Interviewer: The starting design is an antibody Fv against an acyl-CoA thioesterase from Chitinophagaceae.

The target sequence is: MGRFEQLITVTEAHCDALQHVNNVVYVQWLQDIAAAHWNSKVPADINASVVWMLRKWEIEYKAQAFPDDVLRIDTWTGNHSAVTWDRHFTITRVVDNQTILTATSVWILIDQQIGKPKRIDEAILNVLA

The starting design is: VH: QVQLQESGPGLVKPSETLSLTCTVSGFPINNNLLHWVRQAPGKGLEWLGVIYGNVWSEYNTPFTSRLTISVDTSKNQFSLKLSSVTAADTAVYYCARLSSRDPDHWGQGTLVTVSS VL: EIVLTQSPDFQSVTPKEKVTITCRASQSVSKALHWYQQKPDQSPKLLIKHASTLESGIPSRFSGSGSGTDFTLTINSLEAEDAATYYCQQRLEYPLTFGQGTKLEIK

In silico complex, binder last:
């Protein structure tokens, strides 16, 4: 359905001095999976004509993750407006199904040639259908 | 309580496949990062790869074309297969659970000699 | 890949002396540097985690220091049973890598 997932194994490179995943690292992972989802589906002509600009994050950190944890990041799209599209995320630790984080982001569709917001039409919606 | 034990043939002919099994007791293998490390006689330690259940693995770069690590959760075992071996693959092979938060656990190691 | 270089490769030492072994990483590993001891015909034994944290059951004469690229393992008063080969290991990122080893022998 419009869902996409990736696995990430936590290493010490992802963690702060307290051996917890750094909160900024989570944001990087969320941006990466959103890009990977779009890029896995988008036709080249559409991808050349538009870009997504982040407008808003809402992130709730529910539990900590540690080195050697294997995490599953799930993402899917939500509601859209004329020029925005919501995206939702969960990060779950595989071993115990503990929810680590939930997030929602709002993205603005930009016409890449003129640099202004572009209306989300059926062609755009169908990329992730 | 926790025990890892390597098993397999001690002698393998060149060009054949080296195959080893690590039998684990004291914890379920599918919830842990499990490693293979080897040591050629008189040489240092060399990390070969890691596996997490049936969902994720990583191999050291020189071995990506020859090495497969796999799990058998029903037997609580994980295995190493190294294809197209040469004398350079003669080593003591260790299985291990390496953890940031728990103590290390290593097998006793098993010598595999590659010779005709 | 992160290369770890130990110094010295070999050292012959007298009991009760202070011994220093160094490990240098080809790039910063922060504190993700760990030390192992290996005696002949035995599996490696973890001594020190995260550059300086002594593993449970390891004698207090062992200590570690450093961060970034330069690390030191110190044995403050060498005992005869400390004759072994010592390895540093980085766990910052895969592939995990070890130093080439430092062999200590008793005079």
């Amino acid at each position: 359905m419009g869902r996409f997932e990736q696995l990430i194994t936590v290493t010490e490179a992802h963690c702060d001095a307290l051996q917890h995943v750094n909160n900024v690292v989570y944001v990087q992972w969320l941006q990466d999976i959103a890009a990977a989802h779009w890029n896995s589906k988008v036709p080249a002509d559409i991808n050349a004509s538009v870009v997504w600009m982040l407008r808003k994050w809402e992130i709730e950190y529910k539990a900590q993750a540690f080195p050697d944890d294997v995490l599953r990041i799930d993402t899917w799209t939500g509601n859209h407006s004329a020029v925005t599209w919501d995206r939702h995320f969960t990060i779950t630790r595989v071993v115990d199904n503990q929810t680590i984080l939930t997030a929602t982001s709002v993205w603005i569709l930009i016409d890449q040639q003129i640099g202004k917001p572009k209306r989300i039409d059926e062609a755009i919606l169908n990329v992730l259908a | 309580q926790v025990q890892l034990q390597e098993s397999g043939p001690g002698l393998v002919k060149p060009s054949e496949t080296l195959s080893l099994t690590c039998t684990v007791s004291g914890f379920p293998i599918n919830n842990n990062l499990l490693h293979w490390v080897r040591q050629a006689p008189g040489k240092g330690l060399e990390w070969l790869g890691v596996i997490y259940g049936n969902v994720w693995s990583e191999y050291n770069t020189p071995f990506t074309s020859r090495l497969t690590i796999s799990v058998d959760t029903s037997k609580n075992q994980f295995s190493l297969k190294l294809s197209s071996v040469t004398a350079a693959d003669t080593a003591v092979y260790y299985c291990a659970r390496l953890s940031s938060r728990d103590p290390d656990h290593w097998g006793q190691g098993t010598l595999v000699t590659v010779s005709s | 890949e992160i290369v770890l270089t130990q110094s010295p490769d070999f050292q012959s030492v007298t009991p009760k002396e202070k011994v220093t072994i160094t490990c240098r990483a080809s790039q910063s590993v922060s504190k993700a540097l760990h030390w192992y001891q290996q005696k002949p015909d035995q599996s490696p034994k973890l001594l020190i985690k995260h550059a300086s944290t002594l593993e449970s059951g390891i004698p207090s004469r062992f200590s570690g220091s450093g961060s970034g690229t330069d690390f030191t393992l110190t044995i403050n008063s060498l005992e005869a049973e400390d004759a072994a080969t010592y390895y540093c290991q980085q766990r910052l990122e895969y592939p995990l890598t070890f130093g080439q080893g430092t062999k200590l022998e008793i005079k």

How does it sit on the target?

Designer: Every structure and binding effect here is computed, and nothing is measured. Numbering runs sequentially along each chain; antibody residues carry VH or VL, and the rest are the target's.

VH Val55 and VH Trp56 lie against Leu7 and Thr9 on a target strand, with VH Leu33 spanning Thr9 and Asp68. VH Tyr52 and VH Asn31 cover a patch of valines, while VH Ser100 and VH Arg101 meet the stretch from Phe66 to Asp68. The VL loops gather around Thr11, Glu12 and Ala13.

Interviewer: The first round combines VH Ser100→Arg, VH Arg101→Lys and VL Glu93→Pro. What happens?

Designer: The serine hydrogen-bonds to Pro67's backbone and, through its own backbone, to Asp68. The arginine rests on Phe66, and the glutamate grazes Thr11. By the model, the variant is far less likely to bind, with no reliable placement. Arginine may crowd the serine's site, but the edits cannot be judged separately.

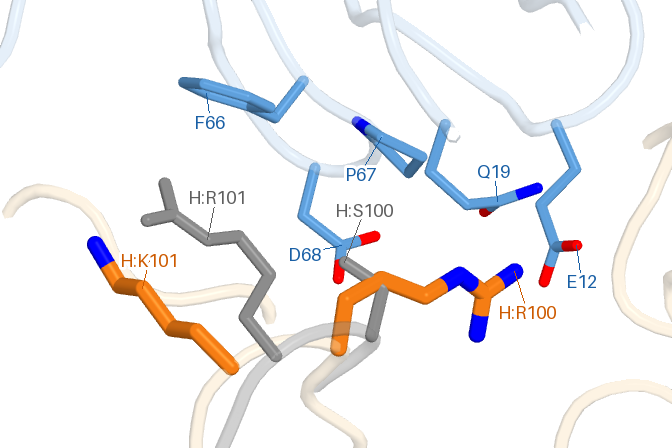
VH Ser100→Arg and VH Arg101→Lys are laid onto the starting pose, with old side chains gray, new ones orange, and target residues including Phe66, Pro67 and Asp68 blue. Here and below, any dashes link polar atoms that lie close in one sampled model; the discussion ignores those that don't recur across predictions.

Interviewer: What about VH Asn31→Lys?

Designer: The asparagine leans on Val95. The edit is predicted to be helpful and enters the running best. Lysine keeps that contact, while VH Arg101 leaves Phe66 for a salt bridge with Asp69, so the benefit may be indirect.

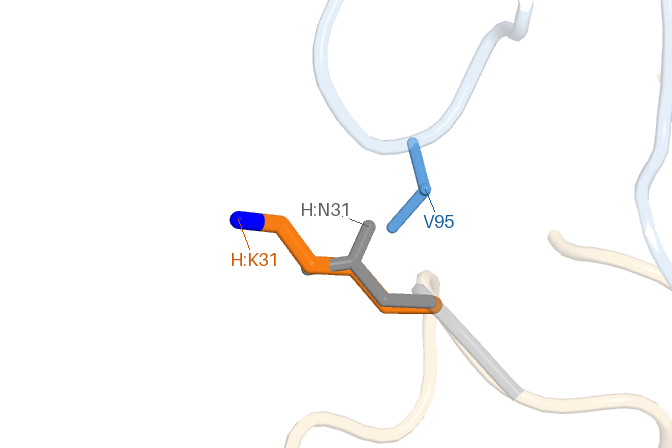
VH Asn31→Lys is shown beside target Val95.

Interviewer: And VH Lys31→Trp with VL Ala32→His and VL His50→Tyr?

Designer: The lysine touches Val95, the alanine sits against Glu12, and the histidine hydrogen-bonds to Glu12. The modelled interface deteriorates sharply, leaving no trustworthy pose. Every replacement is larger, so crowding is plausible, particularly around Glu12.

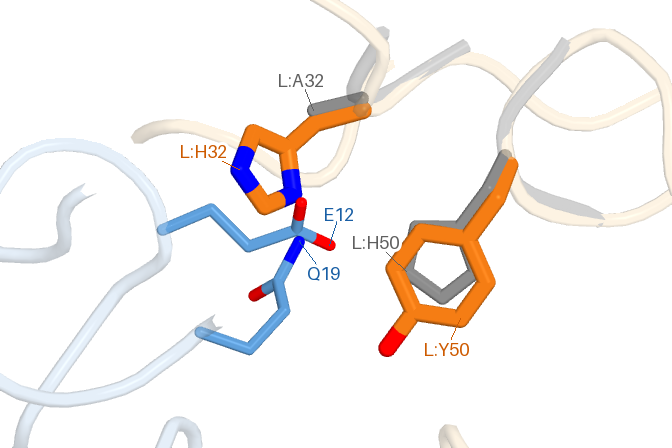
VL Ala32→His and VL His50→Tyr are laid onto the earlier pose near target Glu12 and Gln19.

Interviewer: How does VL Tyr94→Asn fare?

Designer: The tyrosine lies against Thr11. Replacing it is predicted to be very harmful, and the antibody's position becomes uncertain. Asparagine probably lacks the reach and broad surface of the ring.

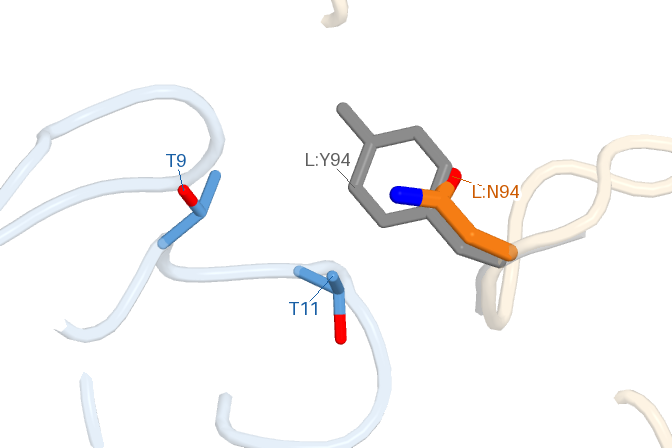
VL Tyr94→Asn appears with target Thr9 and Thr11.

Interviewer: What does VH Leu33→Asn do?

Designer: The leucine nestles against Thr9 and Asp68. This variant is much less likely to bind, by the model, and has no convincing pose. Asparagine is similar in size but polar, which suggests that nonpolar packing matters here.

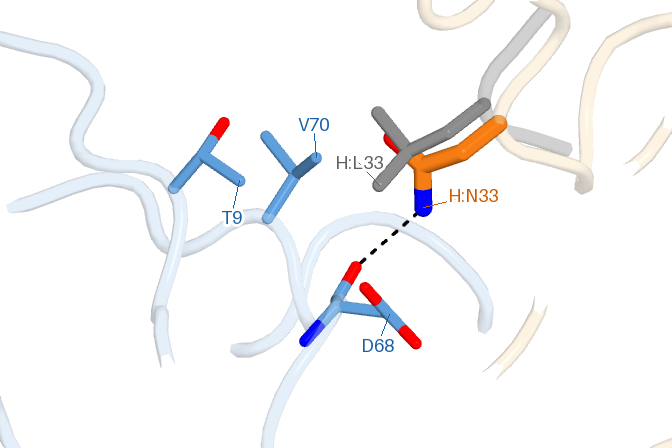
VH Leu33→Asn is drawn among target Thr9, Asp68 and Val70.

Interviewer: And VL Leu96→Tyr?

Designer: This leucine has no consistent contact with the target. The modelled interface improves, so tyrosine is carried forward. It only brushes Asp68. The larger side chain may fill space or support neighbouring loops, but so faint a contact explains little.

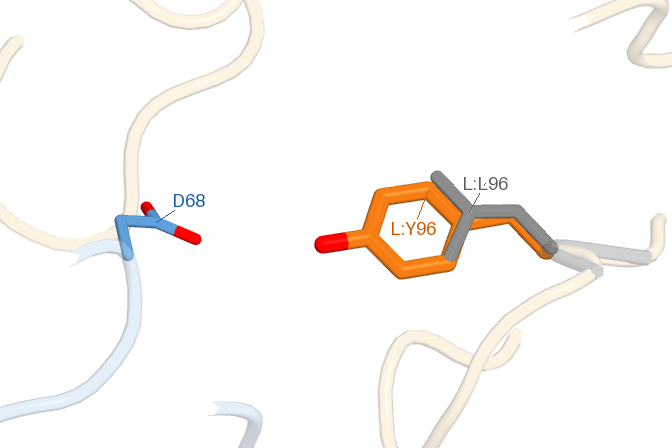
VL Leu96→Tyr is shown near target Asp68.

Interviewer: What follows from VH Trp56→Tyr?

Designer: In the running best, the tryptophan covers Leu7 and Thr9. The edit is predicted to be harmful and is dropped. Tyrosine touches the same residues, and VL Tyr94 also reaches Thr9, so the contacts do not explain the decline.

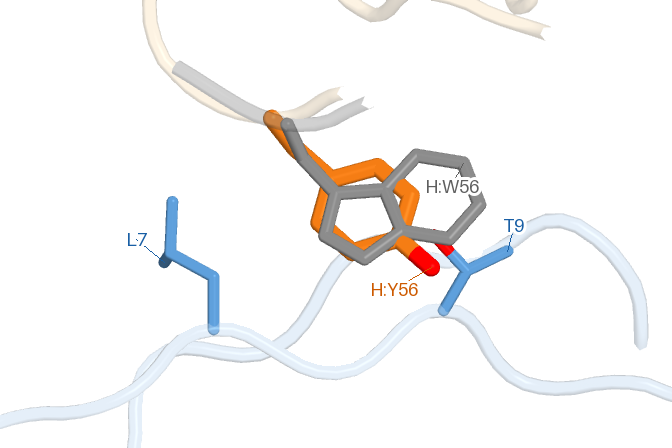
VH Trp56→Tyr appears beside target Leu7 and Thr9.

Interviewer: How about VL Tyr96→Asn?

Designer: The tyrosine just reaches Asp68. With asparagine the modelled interface deteriorates, so tyrosine stays. Like the original leucine, asparagine makes no lasting target contact, which suggests that reach or bulk is useful here.

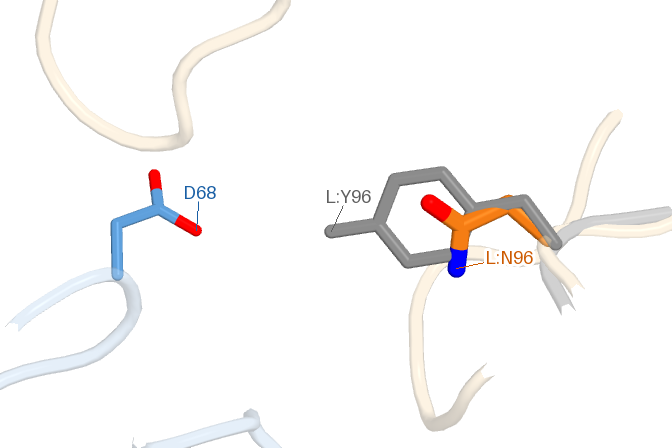
VL Tyr96→Asn is drawn with target Asp68.

Interviewer: This round joins VH Ser100→Asn, VH Arg101→Lys and VL His50→Leu. What is the result?

Designer: The serine hydrogen-bonds to Pro67's backbone and to Asp68, which its side chain now engages too. The arginine pairs with Asp69, and the histidine bonds to Glu12. Together the edits are predicted to be harmful.

Asparagine keeps the backbone bond to Asp68, but its side chain bonds to Glu12 instead. Lysine merely skims Phe66, and leucine hardly reaches Glu12 and Gln19. Losing the salt bridge and the earlier hydrogen bonds probably outweighs the new bond, though no single edit can be blamed.

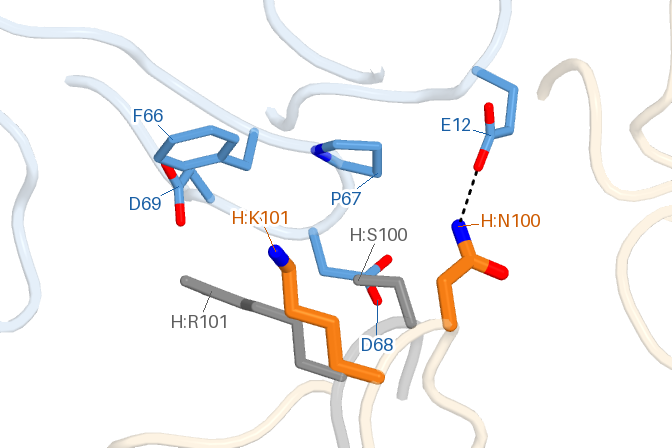
VH Ser100→Asn and VH Arg101→Lys are shown with target Glu12 and Phe66 through Asp69.

Interviewer: What about VH Tyr52→Val, VH Ser100→Leu and VH Arg101→Tyr?

Designer: The tyrosine covers Val70 and Val94, while the serine and arginine make their polar links to Pro67, Asp68 and Asp69. By the model, this combination is far less likely to bind, and no dependable pose emerges. It removes a ring, the serine's hydroxyl and a positive charge at once, any of which could matter.

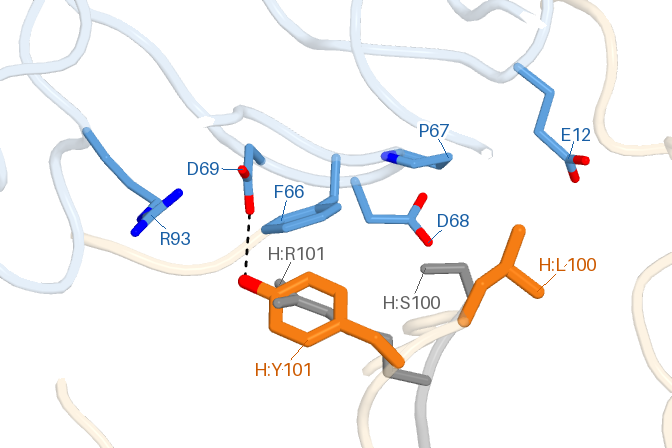
VH Ser100→Leu and VH Arg101→Tyr appear with target Glu12, Phe66 through Asp69, and Arg93.

Interviewer: And VL Leu92→Val?

Designer: The leucine rests on Glu12 and Ala13, and its backbone hydrogen-bonds to their backbones and to Thr11. The modelled interface deteriorates, leaving the running best unchanged. Valine keeps these contacts except the backbone bond to Glu12. Its branching close to the main chain may shift the loop.

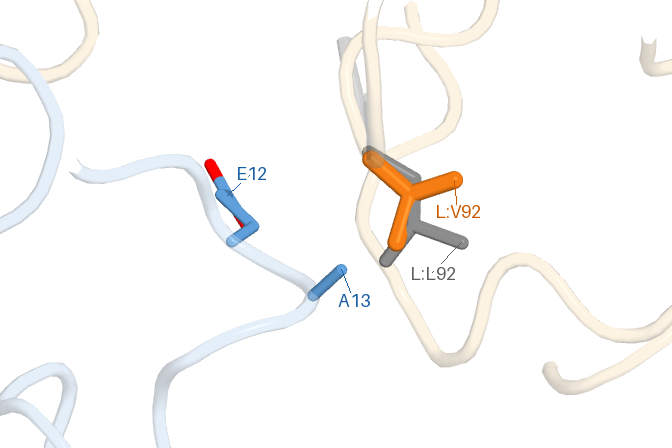
VL Leu92→Val is drawn against target Glu12 and Ala13.

Interviewer: What happens with VH Ser100→Thr?

Designer: The serine bonds to Pro67's backbone and to Asp68. The swap is predicted to be harmless but brings no clear gain, so serine stays. Threonine preserves the Asp68 bonds and rests against Pro67 instead of bonding to it. A small hydroxyl-bearing side chain seems sufficient.

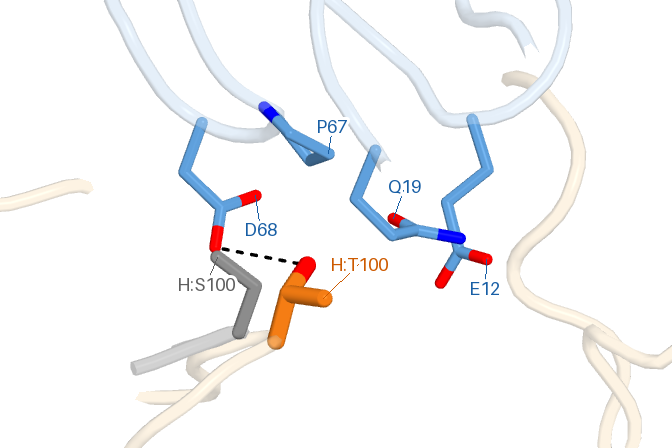
VH Ser100→Thr is shown with target Glu12, Gln19, Pro67 and Asp68.

Interviewer: And with VH Tyr52→Phe?

Designer: The tyrosine lies across Val70 and Val94. The variant is about as likely to bind, by the model, and the running best keeps tyrosine. Phenylalanine covers the same valines, so the hydroxyl appears dispensable on this nonpolar patch.

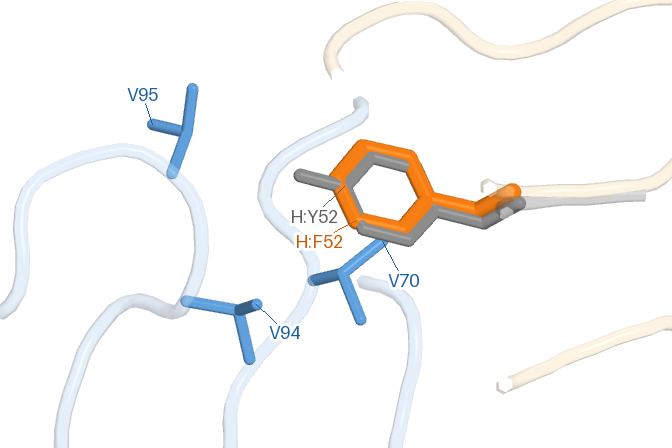
VH Tyr52→Phe appears beside target Val70, Val94 and Val95.

Interviewer: How do VH Trp56→Gln, VL His34→Lys and VL Leu92→Phe fare together?

Designer: The tryptophan covers Leu7 and Thr9, the histidine grazes Glu12, and the leucine holds Thr11 through Ala13. The modelled interface improves, and all three edits join the running best.

Glutamine touches Leu7 and hydrogen-bonds to its backbone, lysine has no persistent target contact, and phenylalanine preserves the leucine's contacts. Elsewhere, VL Arg91 gains a salt bridge with Asp68 and VL Tyr94 reaches Thr9, while VL His50 loses its bond to Glu12. The new polar links may account for the gain, but each edit's share is unknown.

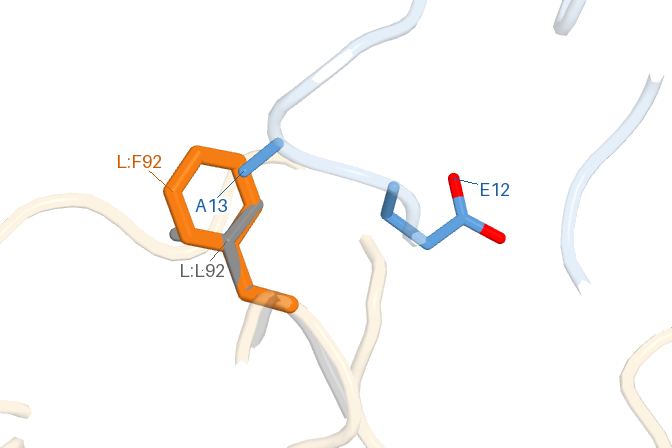
VL Leu92→Phe is shown with target Glu12 and Ala13.

Interviewer: What about VL Phe92→Trp?

Designer: The phenylalanine sits against Glu12 and Ala13, with backbone bonds to both and to Thr11. The modelled interface holds about level, so phenylalanine remains. Tryptophan makes the same contacts, suggesting that extra bulk fits but adds little.

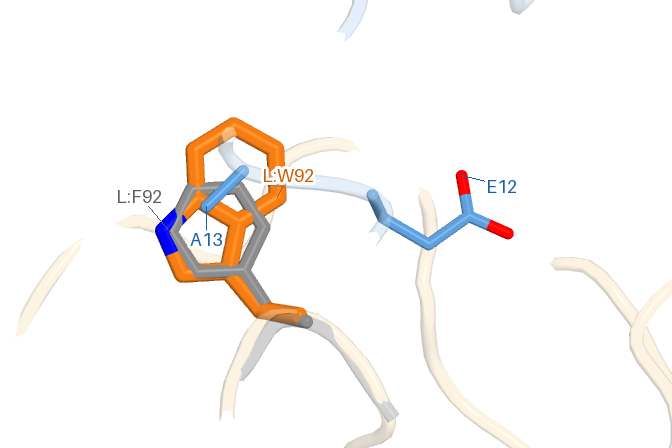
VL Phe92→Trp is drawn beside target Glu12 and Ala13.

Interviewer: Which design ranks highest overall?

Designer: The one carrying VH Asn31→Lys, VH Trp56→Gln, VL His34→Lys, VL Leu92→Phe and VL Leu96→Tyr. By the model, it is far more likely to bind than the start, and its interface is predicted with confidence.

Its sequence is: VH: QVQLQESGPGLVKPSETLSLTCTVSGFPINKNLLHWVRQAPGKGLEWLGVIYGNVQSEYNTPFTSRLTISVDTSKNQFSLKLSSVTAADTAVYYCARLSSRDPDHWGQGTLVTVSS VL: EIVLTQSPDFQSVTPKEKVTITCRASQSVSKALKWYQQKPDQSPKLLIKHASTLESGIPSRFSGSGSGTDFTLTINSLEAEDAATYYCQQRFEYPYTFGQGTKLEIK

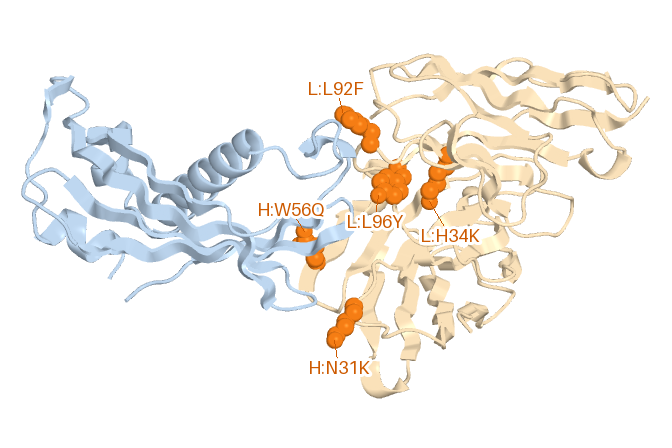
The whole final complex shows the target in pale blue and the antibody in pale orange, with side chains that differ from the start as orange spheres.

Interviewer: So what does this target want from a binder?

Designer: The predictions favor polar partners for its acidic Asp68 and Asp69: salt bridges from VL Arg91 and VH Arg101, and serine or threonine at VH 100. Around these they favor packing, with nonpolar leucine at VH 33, an aromatic ring at VH 52 over the valines, and tyrosine at VL 94 over Thr9 and Thr11.

At VL 92, leucine, phenylalanine and tryptophan all preserve the backbone bonds along Thr11 to Ala13. Lysine at VH 31 and tyrosine at VL 96 are each predicted to help, while glutamine at VH 56, bonded to Leu7's backbone, is supported only in combination.

The predictions argue against asparagine at VH 33, VL 94 or VL 96, valine at VL 92, and tyrosine at VH 56. More tentatively, since these edits come only in groups, they discourage going larger than threonine at VH 100, replacing VH Arg101, or enlarging VL 32 and VL 50 beside Glu12.